User: Which surface does this minibinder cover on its target, a two-component response regulator from Bordetella trematum?

Target sequence, possibly a single domain: MSPSLDVIFLAKGDAPHASRLECLHQLGFSVQRCHDLKTLYACQAARPSKLLVLSASGADIQLASWRMRAIAPDIGIVALLRHASSAARIRALQSGADICLPADTDGLELAAILHALLRRMEATRMLPQPAARAATGVAPKRDKACMPDLPQWRLHGSR

Starting binder: HLSPEERKRRELKAQLEFDVETTKFLMIFKREEYADHARQAAKRSGEAARRVRREGRRVQRRSRRKLRRLRRAIAALS

Computed backbone of the complex, before any changes:
């Protein structure tokens, strides 16, 4: 059974990317398209997505990444940068984007990146739970010595 | 307890406050973006860099005017 491959695609200020969006649809993605931050929030509220693609100016990408990371900390964010200088990539990543790509990245490469990002996000959410088997009828606490020493997503910055 | 009119007023005020915050953050990010573009343009010429900085200043002025309009609209709802 294939889970839904929902993605919100923010395309602000530019011509449509019809061939790229069609490619994503053909590869099994359900794409919600929006054109500004308010619509982005409405789309996420109406049908939450695990994936967000941002095609906009660097400043809009920074803002959208920052705002979306605050309300959906675990959302996967791919930034499609029009001016992909090192500084622009750094700013996008620091604002909350997970991956930066050139704005003209084609649909096949974008789809591959989205699948890779989703796989990593799913693996992190499903960290091994060997204590679930060890908790049968004994103690409810987990055996932390058996867990891999993986970083938790406590790096959400929340306090 | 709140009338429908007062509920709509509060919703409009909250929307305007969101727009104020959005504009403030976007100004910060645009300032950084134009500074980066100016540095890149300077590799070609000083005139190219000045043109980019001038455009950045125009963007900031438009944003400040937008903030003033939004803040006046919020005050009118108080």
């Amino acid at each position: 059974m294939s889970p839904s491959l929902d993605v919100i695609f923010l395309a602000k200020g530019d011509a449509p990317h019809a061939s790229r969006l069609e490619c994503l649809h053909q590869l099994g993605f359900s794409v919600q398209r929006c054109h500004d931050l308010k619509t982005l929030y409405a789309c996420q509220a109406a049908r939450p997505s695990k994936l967000l693609v941002l095609s906009a100016s660097g400043a809009d990408i920074q803002l959208a990444s920052w705002r979306m990371r605050a309300i959906a900390p675990d959302i996967g964010i791919v930034a499609l940068l029009r001016h992909a200088s090192s500084a622009a990539r750094i700013r996008a990543l620091q604002s909350g984007a997970d991956i930066c790509l050139p704005a003209d990245t084609d649909g096949l490469e974008l789809a591959a990146i989205l699948h890779a990002l989703l796989r990593r996000m799913e693996a992190t959410r499903m960290l091994p739970q060997p204590a679930a088997r060890a908790a049968t009828g004994v103690a409810p606490k987990r055996d932390k010595a058996c867990m891999p020493d993986l970083p938790q997503w406590r790096l959400h910055g929340s306090r | 307890h709140l009338s429908p009119e007062e509920r709509k007023r509060r919703e409009l005020k909250a929307q305007l406050e969101f727009d104020v915050e959005t504009t403030k953050f976007l100004m910060i990010f645009k300032r950084e973006e134009y500074a980066d573009h100016a540095r890149q343009a300077a590799k070609r010429s000083g005139e190219a860099a000045r043109r980019v900085r001038r455009e950045g200043r125009r963007v900031q002025r438009r944003s400040r005017r937008k903030l003033r309009r939004l803040r006046r609209a919020i005050a009118a709802l108080s």

Advisor: The binder's first helix lies across a mostly helical surface. The target's Ala59, Leu63 and Trp66 form a hydrophobic middle, with Lys38, Tyr41 and Arg67 toward one end and His83, Ser85 and Arg91 toward the other. The structures and all effects on binding are a model's predictions, presumably reasonable but not measured.

User: The starting binder is our baseline, the design to beat. What happens with valine in place of Phe18?

Advisor: This candidate ranks far lower. Phe18 rests against the target's Tyr41 and Arg67, while the valine version cannot be placed reliably. In this setting, the ring's packing may be hard to spare.

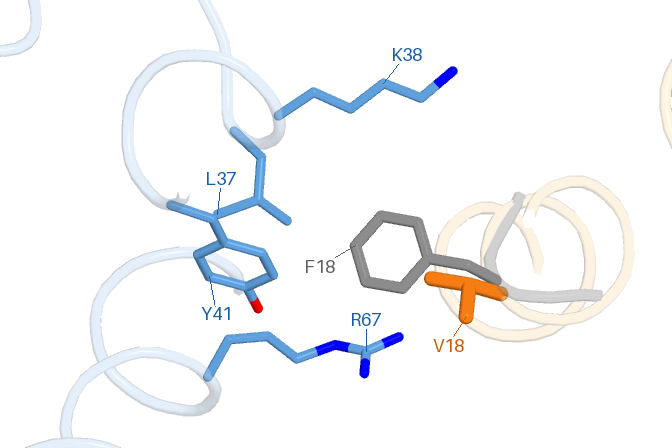
Valine in place of Phe18 near target Leu37, Lys38, Tyr41 and Arg67, with the old side chain gray, the new one orange and the target's residues blue. Dashes in these pictures mark polar contacts in a single prediction; some don't hold up in repeat predictions, and the text doesn't count them.

User: What about proline in place of Phe18, with aspartate in place of Thr22?

Advisor: The pair ranks higher and becomes the baseline. Pro18 makes no lasting contact. Where Thr22 hydrogen-bonds to the target's Arg67, Asp22 forms a salt bridge with it, hydrogen-bonds to Tyr41 and packs against Tyr41 and Leu63. The charge pairing plausibly offsets the lost ring, though neither mutation appears alone. Elsewhere, the binder's Glu32 stops packing against target Arg91, and its Arg39 no longer sits near that like charge.

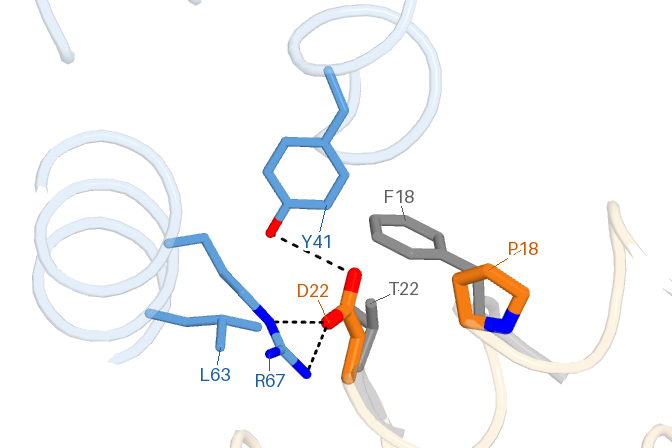
Proline in place of Phe18 and aspartate in place of Thr22, with target Tyr41, Leu63 and Arg67.

User: How does lysine in place of Glu32 fare?

Advisor: It ranks far lower. Glu32 only grazes the target's Gln62, Arg91 and Arg154. Lysine just brushes Arg91, and the binder shifts, bringing its Phe25 against target Leu63. Such light contacts explain little, though an acid may suit these nearby arginines.

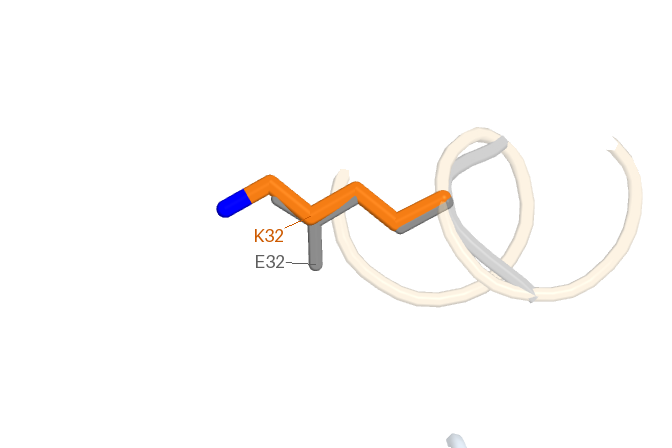
Lysine in place of Glu32, with no target residue close enough to draw.

User: And asparagine in place of Asp22, plus tyrosine in place of Phe25?

Advisor: Together they rank far lower, with no dependable bound arrangement. Asparagine lacks the charge Asp22 offers the target's Arg67, and tyrosine adds a polar hydroxyl to a ring lying against target Trp66 and Arg67. Either could be responsible.

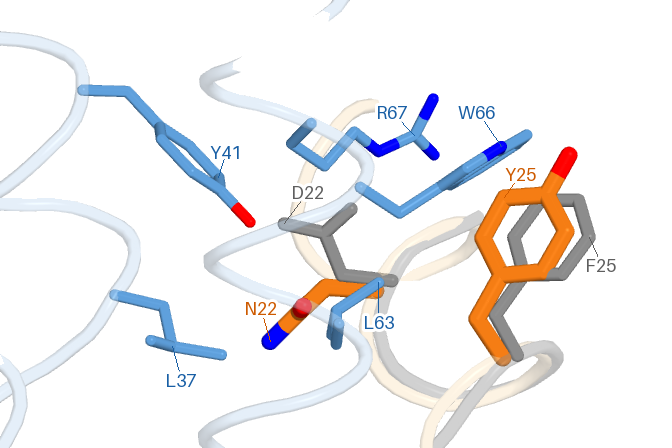
Asparagine in place of Asp22 and tyrosine in place of Phe25, near target Tyr41, Leu63, Trp66 and Arg67.

User: What does alanine in place of Asp19 do?

Advisor: The ranking is about level, so the baseline stays. The salt bridge to the target's Lys38 disappears, and alanine finds no regular partner. That bridge may add little, as is common when water competes for charged groups.

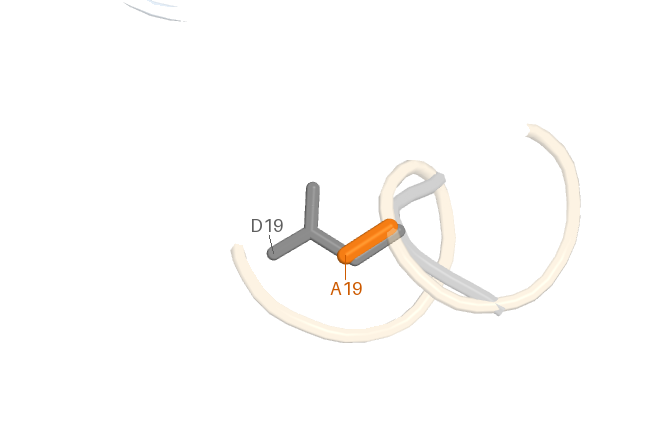
Alanine in place of Asp19, with no target residue near enough to show.

User: How about leucine in place of Phe29?

Advisor: It ranks about even and is not kept. Leucine covers the same target residues as the ring, Ala59, Gln62 and Leu63, while the binder resettles with its Phe25 against Leu63. An aromatic side chain seems optional here.

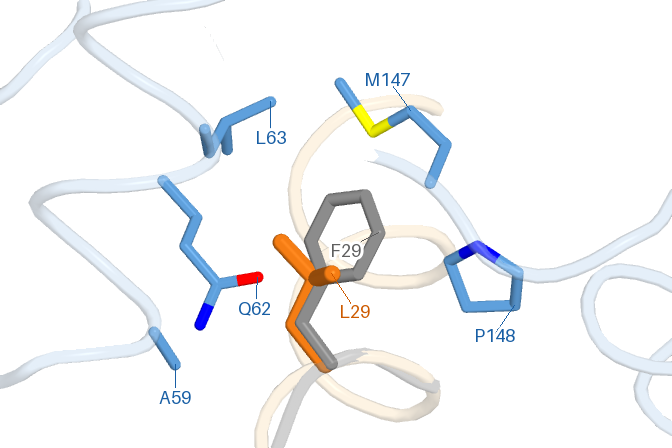
Leucine in place of Phe29, with target Ala59, Gln62 and Leu63.

User: Suppose we take asparagine in place of Glu21 and tyrosine in place of Glu32?

Advisor: That candidate falls far lower in rank. Binder position 21 only skims the target's Arg67 either way. Tyr32 packs against target Arg91, which glutamate merely grazes, and the binder moves. Both mutations remove an acid near an arginine, which may matter, but their effects cannot be separated.

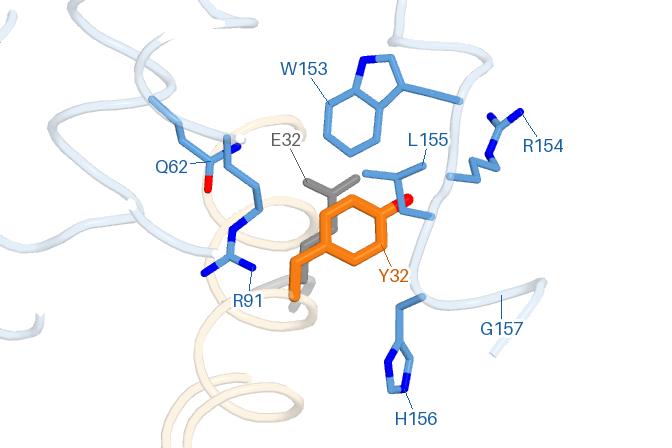
Tyrosine in place of Glu32, with target Gln62, Arg91 and Arg154 among the residues drawn.

User: What comes of isoleucine in place of Asp19?

Advisor: Its rank is much the same, leaving the baseline unchanged. Isoleucine gives up the bridge to the target's Lys38 and settles on nothing else, while the binder's Arg39 nears the like charge of target Arg91. As with alanine, the bridge looks dispensable.

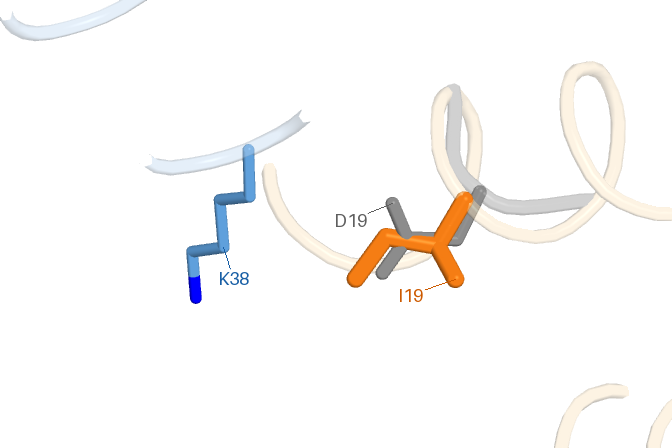
Isoleucine in place of Asp19, beside target Lys38.

User: And tyrosine in place of Asp36?

Advisor: This ranks far lower. Asp36 forms a salt bridge with the target's Arg91, whereas the tyrosine version has no trustworthy placement. Losing the charge, adding bulk, or both could account for that.

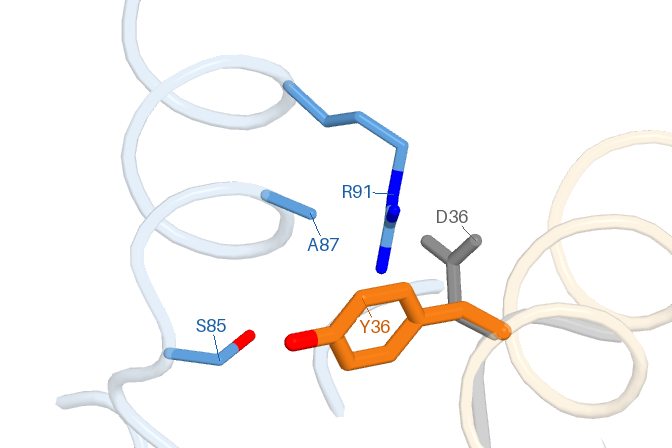
Tyrosine in place of Asp36, near target Ser85, Ala87 and Arg91.

User: What about isoleucine in place of Phe29, with alanine in place of Gln40?

Advisor: The combination ranks far lower, and its position on the target is uncertain. In the baseline, Phe29 covers the target's Ala59, Gln62 and Leu63, while Gln40 hardly reaches target Ser85. Isoleucine branches close to the backbone and may fit worse than leucine, but the alanine could also contribute.

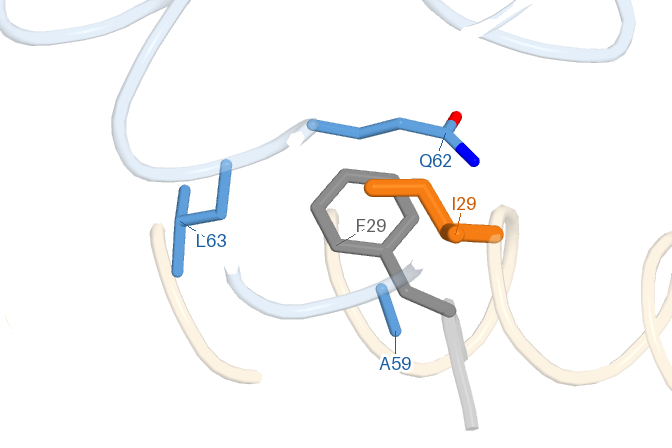
Isoleucine in place of Phe29, with target Ala59, Gln62 and Leu63.

User: How do valine in place of Lys30 and glutamate in place of Arg39 fare?

Advisor: They rank roughly level with the baseline, which stands. Valine leans on the target's Ala59 just as lysine does, suggesting that this contact needs no charge. Binder position 39 has no consistent partner before or after.

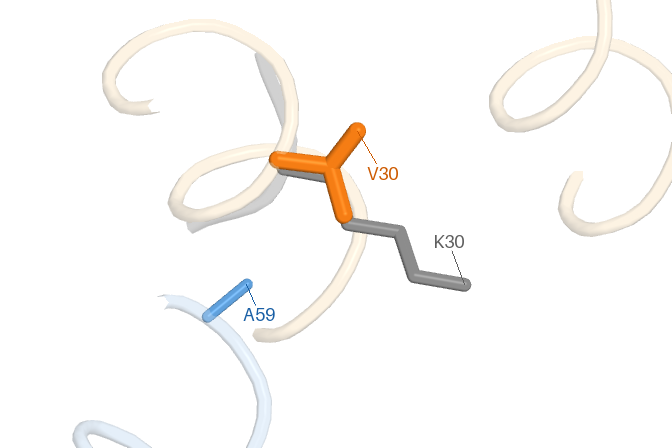
Valine in place of Lys30, beside target Ala59.

User: What happens with tryptophan in place of Phe29?

Advisor: It ranks higher and is carried forward. Tryptophan keeps phenylalanine's packing against the target's Ala59, Gln62 and Leu63, and also reaches Trp66. The larger ring system probably covers this hydrophobic patch more completely.

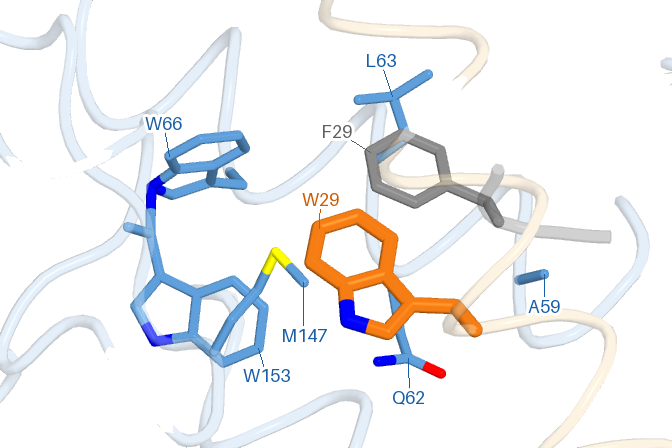
Tryptophan in place of Phe29, with target Ala59, Gln62, Leu63 and Trp66.

User: And tyrosine in place of Glu21?

Advisor: Here the rank is far lower. Glu21 has only a glancing contact with the target's Arg67, and tyrosine holds none steadily. The contacts do not explain so large a drop, though losing negative charge near the arginine may play a part.

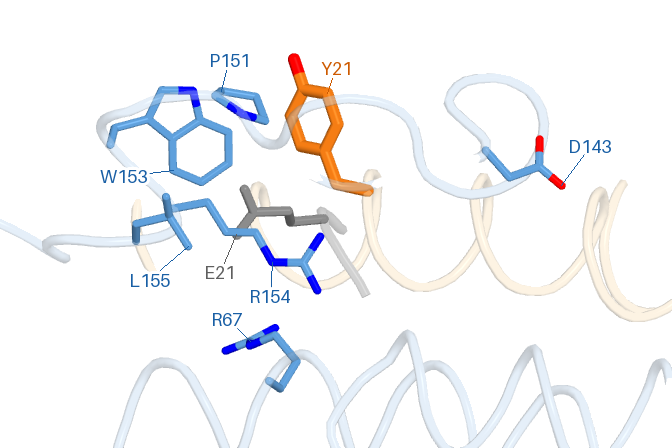
Tyrosine in place of Glu21, with target Arg67, Asp143 and Trp153 among the residues drawn.

User: What does arginine in place of His37 do?

Advisor: This mutation ranks higher and joins the baseline. Arginine packs against the target's His83, as histidine does, and the binder's Gln40 now rests on target Ser85. This end of the helix may sit more snugly, but no new salt bridge explains the gain.

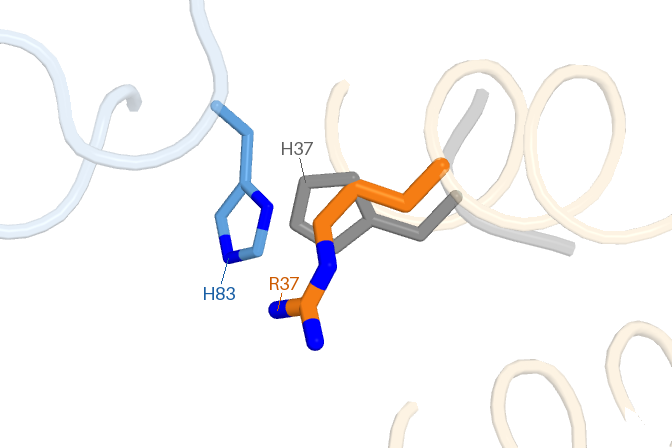
Arginine in place of His37, beside target His83.

User: How about tryptophan in place of Asp19, plus glutamine in place of Asp22?

Advisor: Far lower is where this pair ranks, with no convincing complex. The mutations remove the acids that pair with the target's Lys38 and Arg67, respectively. Since Asp19 is replaceable in earlier candidates, losing Asp22 is the likelier cause, although tryptophan's bulk could also interfere.

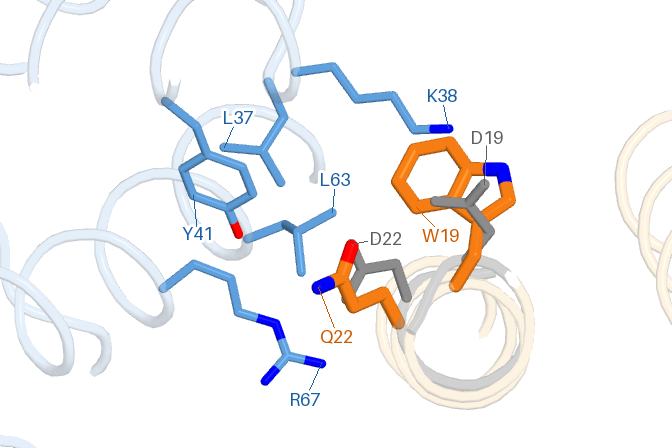
Tryptophan in place of Asp19 and glutamine in place of Asp22, near target Lys38, Tyr41, Leu63 and Arg67.

User: What about arginine in place of Leu26?

Advisor: It ranks lower. Leucine nestles against the target's Ala59, Asp60 and Leu63. Arginine keeps the latter two and forms a salt bridge with Asp60, but loses Ala59 and approaches the target's positive Lys12. The binder's Lys30 also gains a hydrogen bond to target Ser57. The new polar contacts apparently fail to repay the lost packing and likely repulsion.

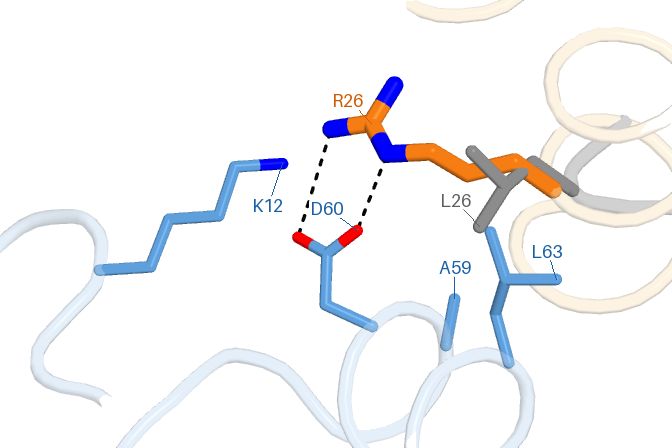
Arginine in place of Leu26, with target Lys12, Ala59, Asp60 and Leu63.

User: And tyrosine in place of Phe25, with leucine in place of Lys30?

Advisor: These rank far lower. Binder position 25 still meets the target's Trp66, and position 30 its Ala59, but the binder shifts. The contacts leave the drop unexplained. Tyr25 is a suspect, since it appears in an earlier steep fall and position 30 tolerates valine, but it never appears alone.

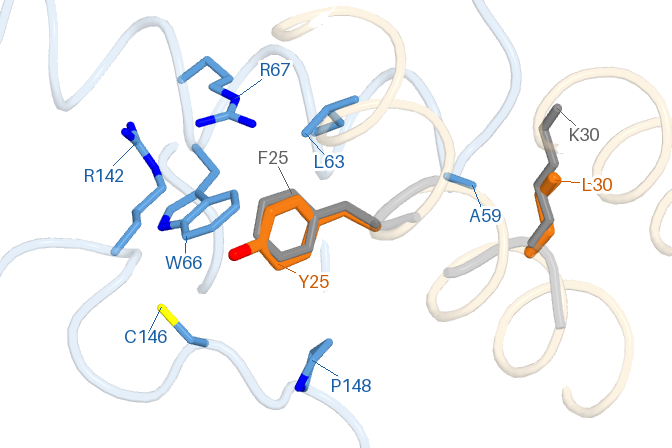
Tyrosine in place of Phe25 and leucine in place of Lys30, with target Ala59, Leu63, Trp66 and Arg67.

User: What comes of glycine in place of Glu21?

Advisor: The candidate ranks lower. In the current baseline, Glu21 forms a salt bridge with the target's Arg67, which glycine scarcely touches. The missing charge fits the other mutations here, and glycine may also loosen the helix.

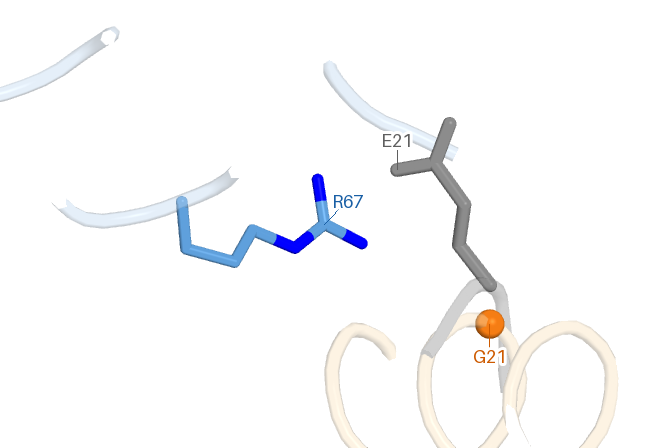
Glycine in place of Glu21, beside target Arg67.

User: How does serine in place of Asp36 fare?

Advisor: It ranks far lower. Asp36 hydrogen-bonds to the target's Ser85 and pairs with its Arg91, while serine sustains neither link. The binder slides, and its Gln40 leaves Ser85. Small serine and large tyrosine both fare poorly, pointing to the acid itself as important.

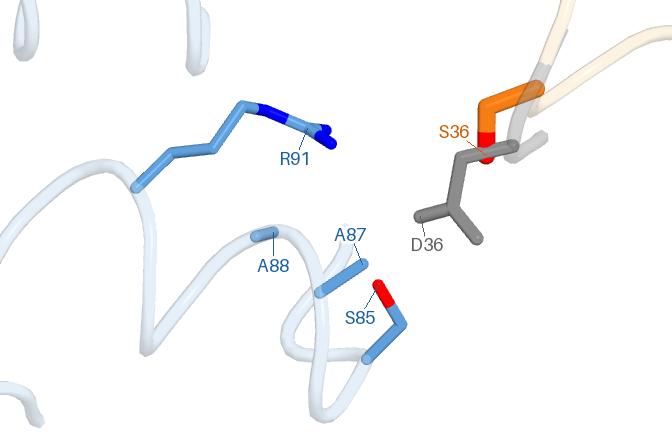
Serine in place of Asp36, with target Ser85, Ala87, Ala88 and Arg91.

User: Which design comes out best overall?

Advisor: The one with proline in place of Phe18, aspartate in place of Thr22, tryptophan in place of Phe29 and arginine in place of His37. It ranks far higher than the start, and its interface is predicted with confidence.

Final binder: HLSPEERKRRELKAQLEPDVEDTKFLMIWKREEYADRARQAAKRSGEAARRVRREGRRVQRRSRRKLRRLRRAIAALS

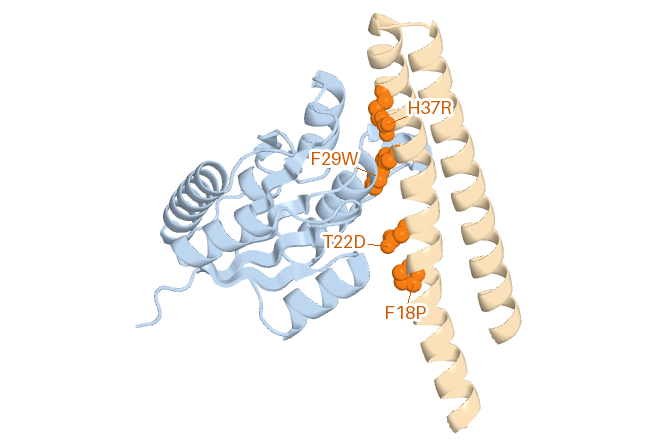
The whole final complex, with the target pale blue, the binder pale orange and the side chains that differ from the start as orange spheres.

User: So what does this target want from a binder?

Advisor: The predictions favor a helix with a hydrophobic center flanked by acids. The binder's Phe25, Leu26 and Trp29 cover the target's patch around Ala59, Leu63 and Trp66, with tryptophan the best residue tried at 29. On one side, binder Glu21 and Asp22 pair with target Arg67. On the other, binder Asp36 holds target Ser85 and Arg91, and arginine is preferred to histidine at binder position 37, against target His83. The binder's Glu33 hydrogen-bonds to the target backbone at Gly58 and Ala59, though no candidate tests it.

Binder positions 19, 30 and 39 look more forgiving. The predictions argue against giving up the binder's acids at 21, 22, 32 or 36, and against arginine at 26. Tyrosine at 25 and isoleucine at 29 also merit caution, although the evidence against them, as for replacing Asp22, comes only from paired mutations.